Designing a minibinder against a DUF2283 protein

The target is a DUF2283 domain-containing protein from Chromatiaceae, possibly a single domain of the full protein. Its binding site combines strands near the N-terminus and mid-chain, a loop carrying charged residues, and a largely nonpolar helical patch near the C-terminus.

Target sequence: MTAYLCLPRSPVDRSDHVEQAGSGLLVDYTADGTPIGIEITAPMQVSITELNRVLGRLHAPAVINADIAPLRAT

Starting binder, 80 residues: GSKKKKSKRLTKKQKNIAFDQLQKVIGNVSSLTQLHVVPEPESSEEYAVNLFSNILKKNGVSPKKAKKAEKELREILKKQ

Predicted structure:
Amino acid sequence: MTAYLCLPRSPVDRSDHVEQAGSGLLVDYTADGTPIGIEITAPMQVSITELNRVLGRLHAPAVINADIAPLRAT
Amino acid sequence: GSKKKKSKRLTKKQKNIAFDQLQKVIGNVSSLTQLHVVPEPESSEEYAVNLFSNILKKNGVSPKKAKKAEKELREILKKQ
């Protein structure tokens, strides 16, 4: 199982490069440095605390437990 | 030559193609943060297709329209 977290983006935003932001967290950036998505390669191991730490560094809104409920399969 | 391990991760090209196709179908792909769980894909192409289909479903695209869009995406990705 893997997961992708879509961040707010405009219709013209394109993935330009990816950088690792944490264990199992790969951030998609546009050419001008806007984060537009996060690939979660180990979703069973990611915590909401770590995900929100990364989101805070990106100046993106934090997620709540309901947002990540699909990762918990319950 | 050397052989690389077969990657199951999305490529930049596949992501951009998939999101371009999403724009054509729903016009406004993401205004909110949204999580998409993808079953373990057998290939990077299947990853892109499964992500695309999950996004269509969560945006209320009918199963018939989603299946048509998925078929078109698969054909485009095969040309890569």

All structures and binding outcomes here are computed predictions, not measurements.

At the start, binder residues 34 to 38 form a strand that pairs with target T2, Y4 and C6 through backbone hydrogen bonds, while the binder's first helix lies along the charged loop. Each round modifies the current lead, the best design so far. Substitutions always refer to the binder.

Round 1. What do T33→M, in the loop before the strand, and K78→A, in the third helix, do?

Prediction: The modelled interface improves, and this becomes the current lead. Threonine packs only against target L5, whereas the longer, nonpolar methionine also reaches L7, P8, L55 and P61. Covering this hydrophobic patch probably explains the gain, since binder position 78 makes no lasting contact.

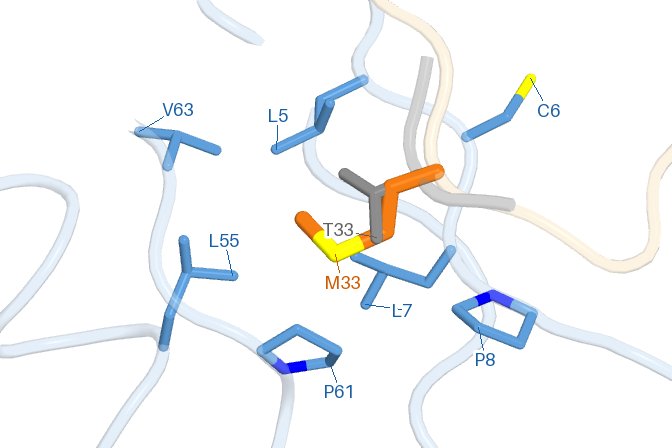
T33→M near target L5, L7, P8, L55 and P61, with the old side chain gray, the new one orange and target residues blue. Only one of the repeated predictions is pictured each time, with dashes for its possible hydrogen bonds; some don't hold up in repeat predictions, and the text doesn't count them.

Round 2. What about K12→P in the first helix and K58→R in the second?

Prediction: Predicted binding is essentially unchanged, and neither is kept. Proline gives up lysine's hydrogen bond to the target D16 backbone but rests against S15 and D16, suggesting that bond is dispensable. Binder position 58 has no stable contact either way.

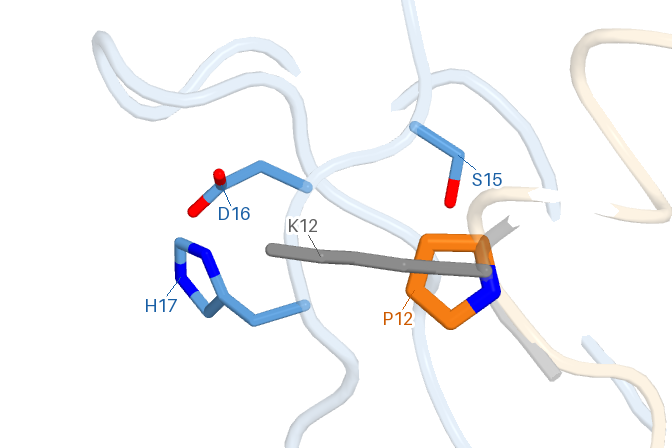
K12→P beside target S15, D16 and H17.

Round 3. How does the binder fare with V38→P in the strand and Y47→E in the second helix?

Prediction: It is predicted to bind far more weakly and cannot be placed reliably. In the current lead, V38 pairs with the target T2 backbone, and Y47 hydrogen-bonds to target T2 and E39. Proline lacks the amide hydrogen used in strand pairing, and glutamate could repel E39, so either may be responsible.

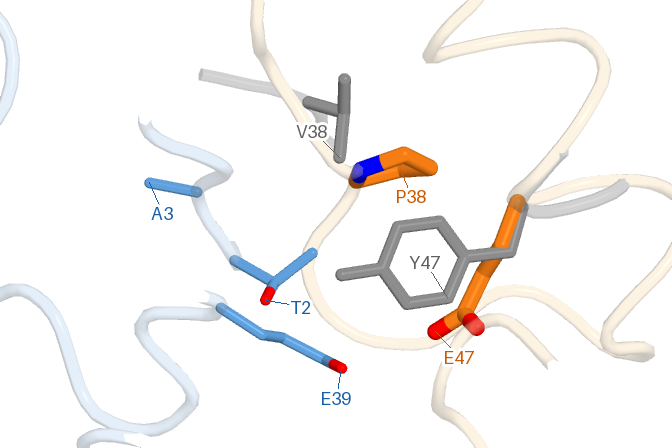
V38→P and Y47→E laid onto the earlier design's pose, near target T2, A3 and E39.

Round 4. What follows from F19→D in the first helix and I55→V in the second?

Prediction: Predicted binding holds level, so the current lead stays. Phenylalanine's packing against target C6 and R9 gives way to a salt bridge with R9 and contact with R14. Binder K15 meanwhile loses its salt bridge to target D28, so gains and losses may cancel. V55 loses only a glancing contact with target C6.

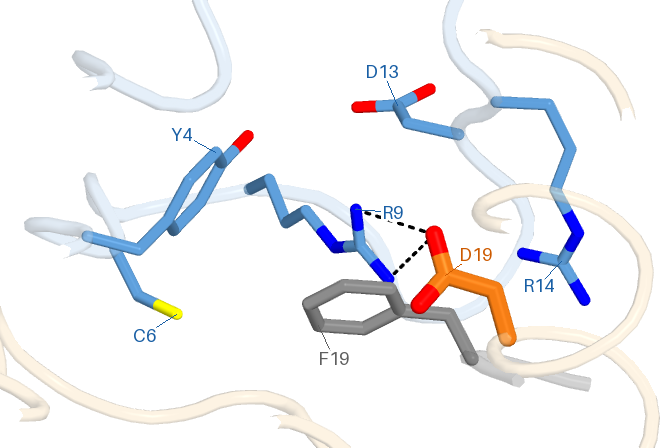
F19→D among target C6, R9 and R14.

Round 5. What happens with V37→M in the strand and I55→L?

Prediction: The modelled interface deteriorates. Methionine keeps valine's contacts with target M1 and P70 and adds P43 and L71, while the new leucine settles against target C6. These added contacts do not explain the decline.

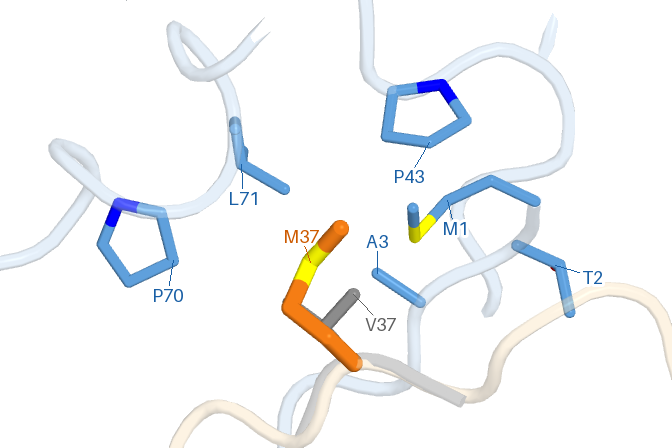
V37→M near target M1, P43, P70 and L71.

Round 6. What is the effect of K15→N in the first helix with M33→F?

Prediction: Predicted binding is about the same, and the pair is set aside. Asparagine replaces the salt bridge to target D28 with hydrogen bonds to target Y4, R9 and D28. Phenylalanine covers much the same patch as methionine, exchanging target L55 for V63. Both look like even trades.

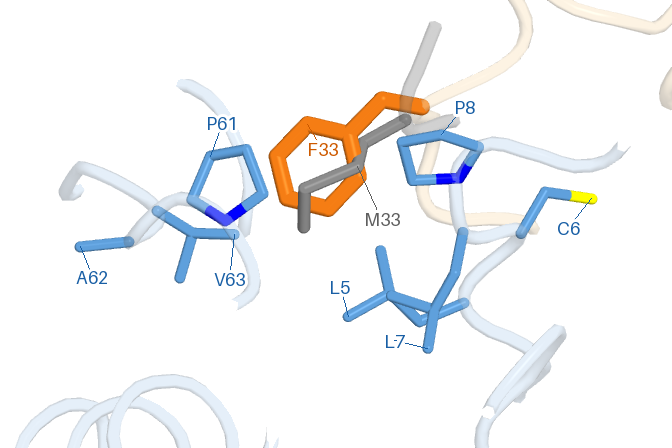
M33→F near target L5, L7, P8, P61 and V63.

Round 7. And K12→H with M33→L?

Prediction: This pair is predicted to diminish binding. Histidine lies against target S15 and D16 without lysine's hydrogen bond. Leucine retains target L7 and P61 but loses L5, P8 and L55. That thinner coverage is the likelier cause, as losing the same hydrogen bond was tolerated in round 2.

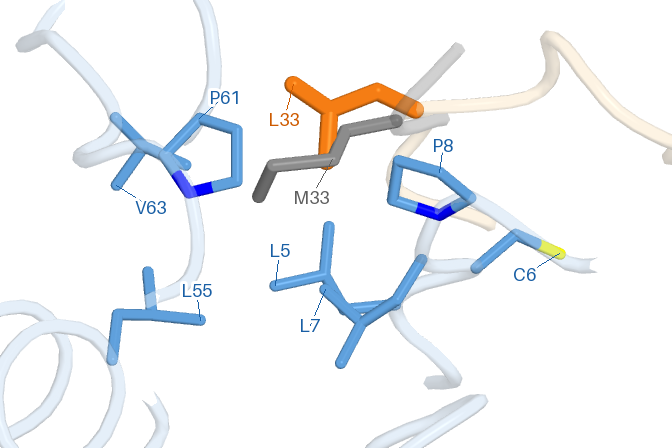
M33→L with target L5, L7, P8, L55 and P61.

Round 8. What comes of S31→R, in the loop before the strand, with V38→Y?

Prediction: Predicted binding is sharply reduced, and no dependable bound arrangement emerges. Serine only grazed target P8, while valine paired with target T2. Both replacements are much bulkier, but there are no new contacts from which to assign a cause.

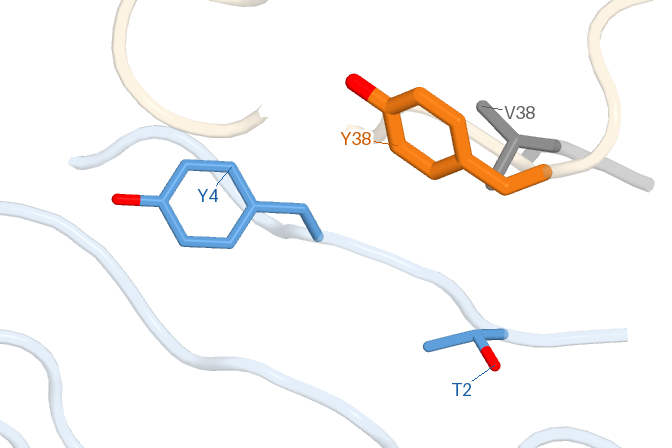
V38→Y beside target T2 and Y4.

Round 9. What if V38→Y comes with K15→D instead?

Prediction: The modelled interface deteriorates greatly. Tyrosine preserves the pairing with target T2. Aspartate forms a salt bridge with target R9 but puts negative charge beside target D28, formerly lysine's partner. Repulsion is plausible, although tyrosine remains suspect because both variants carrying it fare badly.

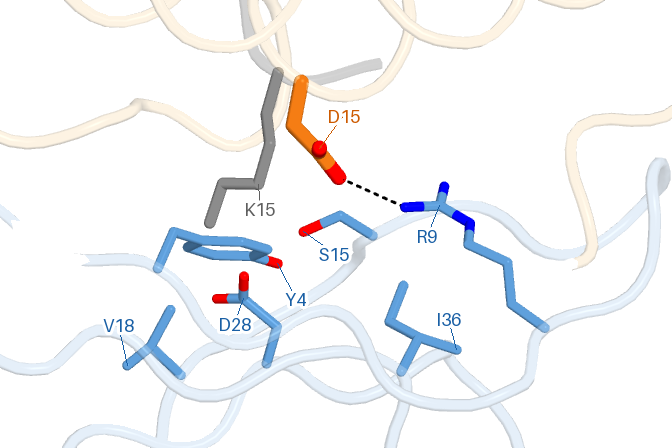
K15→D near target R9, S15 and D28.

Round 10. How do the loop substitutions S30→E and M33→I perform?

Prediction: The variant is predicted to bind more weakly. Glutamate reaches target P11, where serine only brushed L7, P8 and R9. Isoleucine keeps target L7, P8 and P61 but, like leucine, loses L5 and L55, which may contribute.

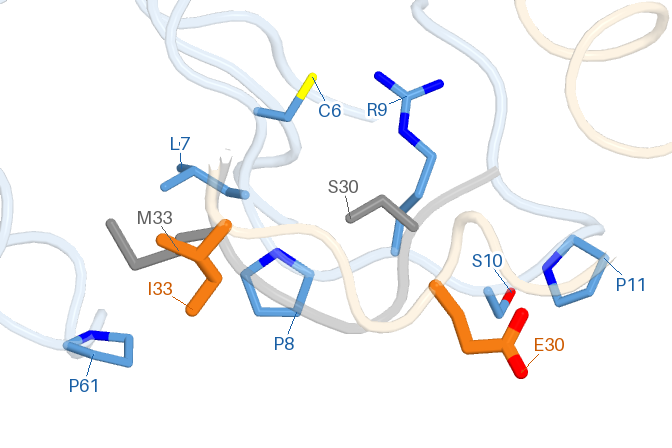
M33→I and S30→E near target L7, P8, P11 and P61.

Round 11. What does M33→F do alongside Y47→L?

Prediction: Predicted binding barely moves, and the current lead stands. Phenylalanine holds target L5, L7 and P61, adding V63 while losing P8 and L55. Leucine still touches target T2 but cannot make tyrosine's hydrogen bonds to T2 and E39, so these appear nonessential here.

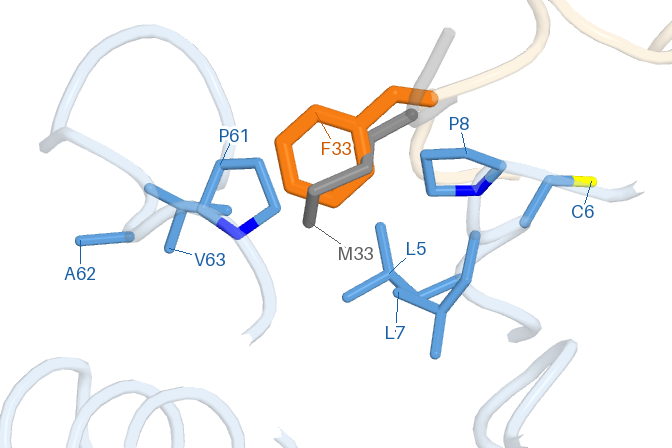
M33→F beside target L5, L7, P61 and V63.

Round 12. What results from L10→P, in the loop before the first helix, with M33→V?

Prediction: The pair is predicted to boost binding greatly, and both enter the current lead. Leucine had no persistent contact, whereas proline packs against target E39. Valine loses target L55 but retains L5, L7, P8 and P61. Binder R9 also gains packing with target L26, binder K15 a hydrogen bond to target S15, and binder L35 contact with target P70, though some contacts with target T2 lapse. Proline may stiffen its loop in a useful shape while compact valine fits the patch, but neither is tested alone.

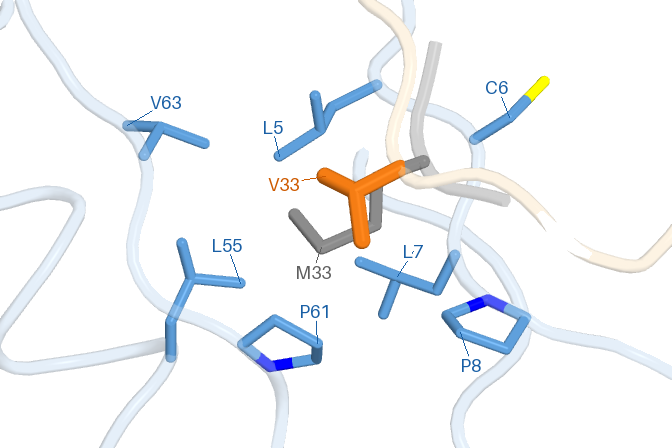
M33→V among target L5, L7, P8 and P61.

Round 13. What about K15→R with Y47→F?

Prediction: Predicted binding falls steeply. Lysine forms salt bridges with target D28 and E39, but arginine keeps only the D28 bridge. Phenylalanine packs against target T2, which tyrosine now only skims. Binder P10 loses target E39, and binder V38 loses a hydrogen bond to target T2, suggesting a wider disturbance.

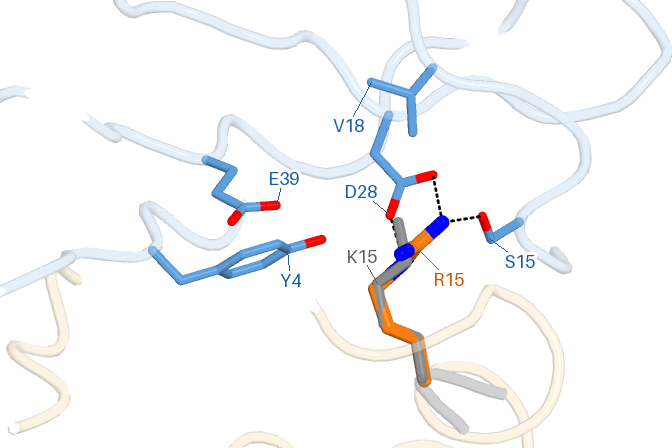
K15→R near target S15, D28 and E39.

Round 14. And K15→R with R9→E in the N-terminal loop?

Prediction: This variant is predicted to bind much more weakly. Arginine at 15 keeps both salt bridges this time. Glutamate at 9 still touches target L26 but turns a salt bridge with target E39 into a meeting of like charges, a likely penalty. Binder P10 again loses E39, so K15→R may share the blame.

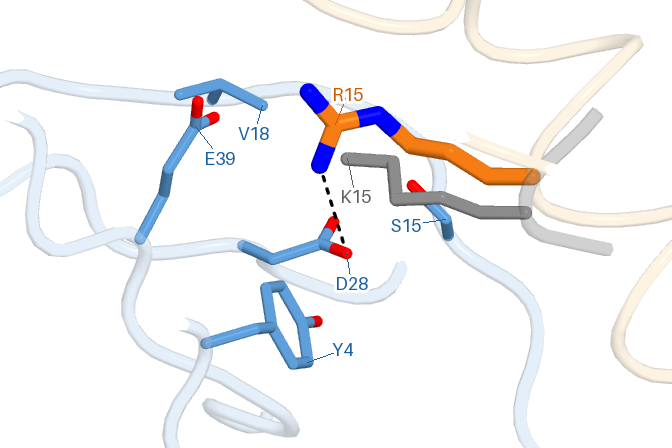
K15→R with target Y4, S15, D28 and E39.

Round 15. What do D20→V in the first helix and S30→Y bring?

Prediction: Predicted binding is greatly reduced, leaving no trustworthy model of the complex. Valine cannot maintain aspartate's salt bridge with target R14, and tyrosine may crowd the spot where serine grazed target P8 and R9. Their effects cannot be separated.

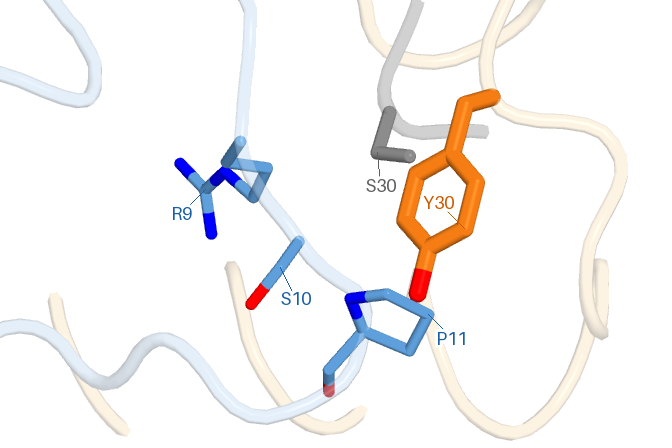
S30→Y laid onto the earlier design's pose, near target R9, S10 and P11.

Round 16. How do L32→Y in the loop and L35→F in the strand fare?

Prediction: The modelled interface deteriorates. Position 32 stays at the fringe. Phenylalanine keeps target L5 and L71, loses P70, and reaches target I40, L51, V63 and D67. Binder V33 loses target L7, so the larger ring may shift its neighbours.

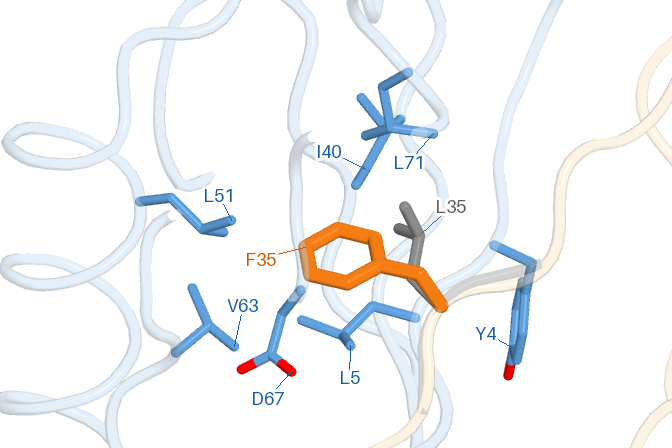
L35→F among target L5, I40, L51, V63, D67 and L71.

Round 17. What happens with S30→V and, in the second helix, L51→F?

Prediction: They are predicted to diminish binding severely. Valine loses serine's light contact with target P8 and R9. Phenylalanine keeps target Y4 and adds C6, which binder F19 loses. The rings may compete for space, but these modest changes do not fully explain so large a drop.

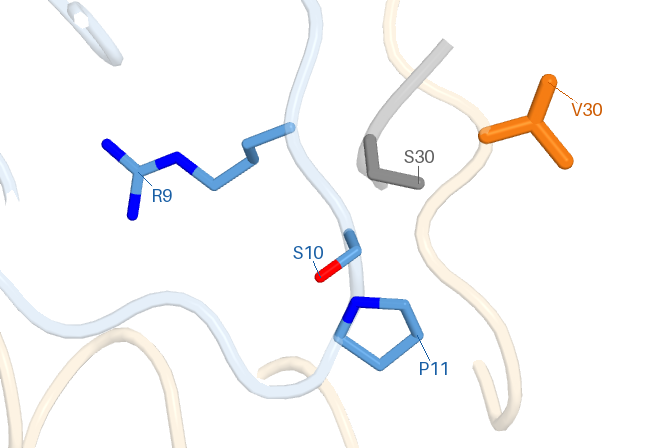
S30→V near target R9, S10 and P11.

Round 18. What is the effect of R9→H with Y47→I?

Prediction: The binder is predicted to bind far more weakly. Histidine touches target L26, E39 and T41, but offers E39 a hydrogen bond in place of arginine's salt bridge. Isoleucine rests against target T2. As in round 13, binder P10 loses E39 and binder V38 loses a hydrogen bond to T2. The missing positive charge may matter, as may the missing tyrosine.

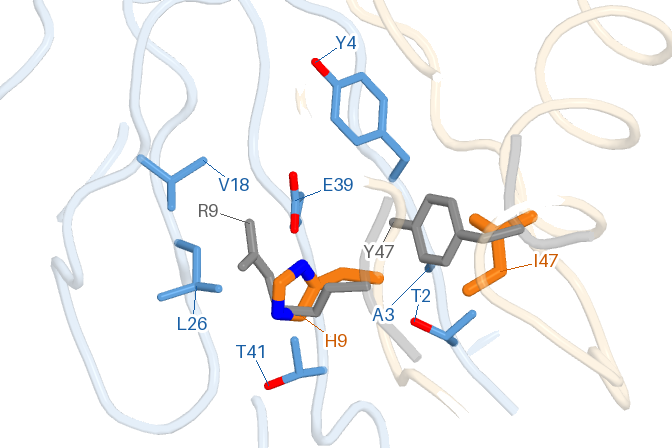
R9→H and Y47→I near target T2, L26, E39 and T41.

Round 19. What follows from K12→F with P41→I, in the loop after the strand?

Prediction: The modelled interface deteriorates markedly. Phenylalanine extends lysine's packing from target S15 and D16 to H17 and V18, but forfeits the current lead's salt bridge to D16. Isoleucine loses proline's faint contact with target T2, and binder P10 again leaves target E39. Lost charge pairing or a looser loop could be responsible.

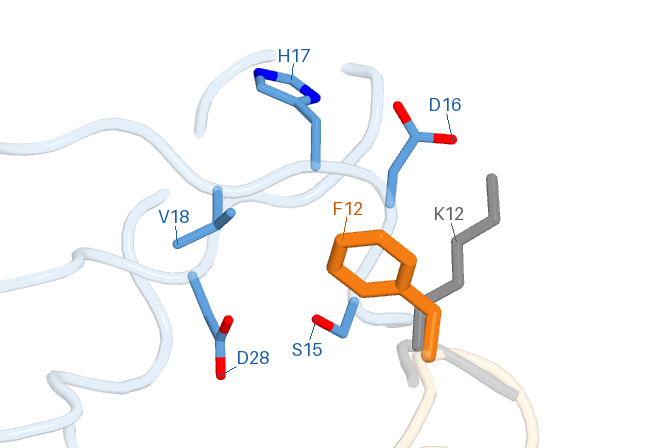
K12→F beside target S15, D16, H17 and V18.

Which design is best overall?

The round 12 design, carrying L10→P, T33→V and K78→A relative to the start, is predicted to bind far more tightly than the starting binder, with a confidently modelled interface.

Final sequence: GSKKKKSKRPTKKQKNIAFDQLQKVIGNVSSLVQLHVVPEPESSEEYAVNLFSNILKKNGVSPKKAKKAEKELREILAKQ

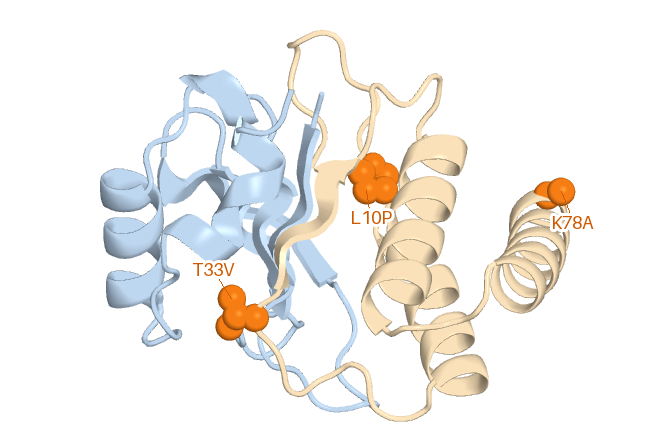
The whole final complex, with the target pale blue, the binder pale orange and side chains that differ from the start as orange spheres.

What does this target want from a binder?

The predictions favor a binder strand whose residues 34, 36 and 38 pair with target C6, Y4 and T2, with moderately sized nonpolar L35 and V37 meeting the patch around target P70. Binder position 33 does best with a hydrophobic side chain that reaches target L5 as well as L7 and P61, most successfully valine accompanied by proline at 10.

They also favor complementary charges: binder R9, K12 and K15 facing target E39, D16 and D28, and binder D20 facing target R14. Binder position 19 appears more flexible, accepting either aromatic packing or a salt bridge.

The predictions argue against acidic residues at binder 9 or 15, arginine at 15, proline or tyrosine at 38, replacing the small S30, and extra bulk at 35, 37 or 51, although each warning rests on paired substitutions. Touching more of the target does not by itself improve predicted binding.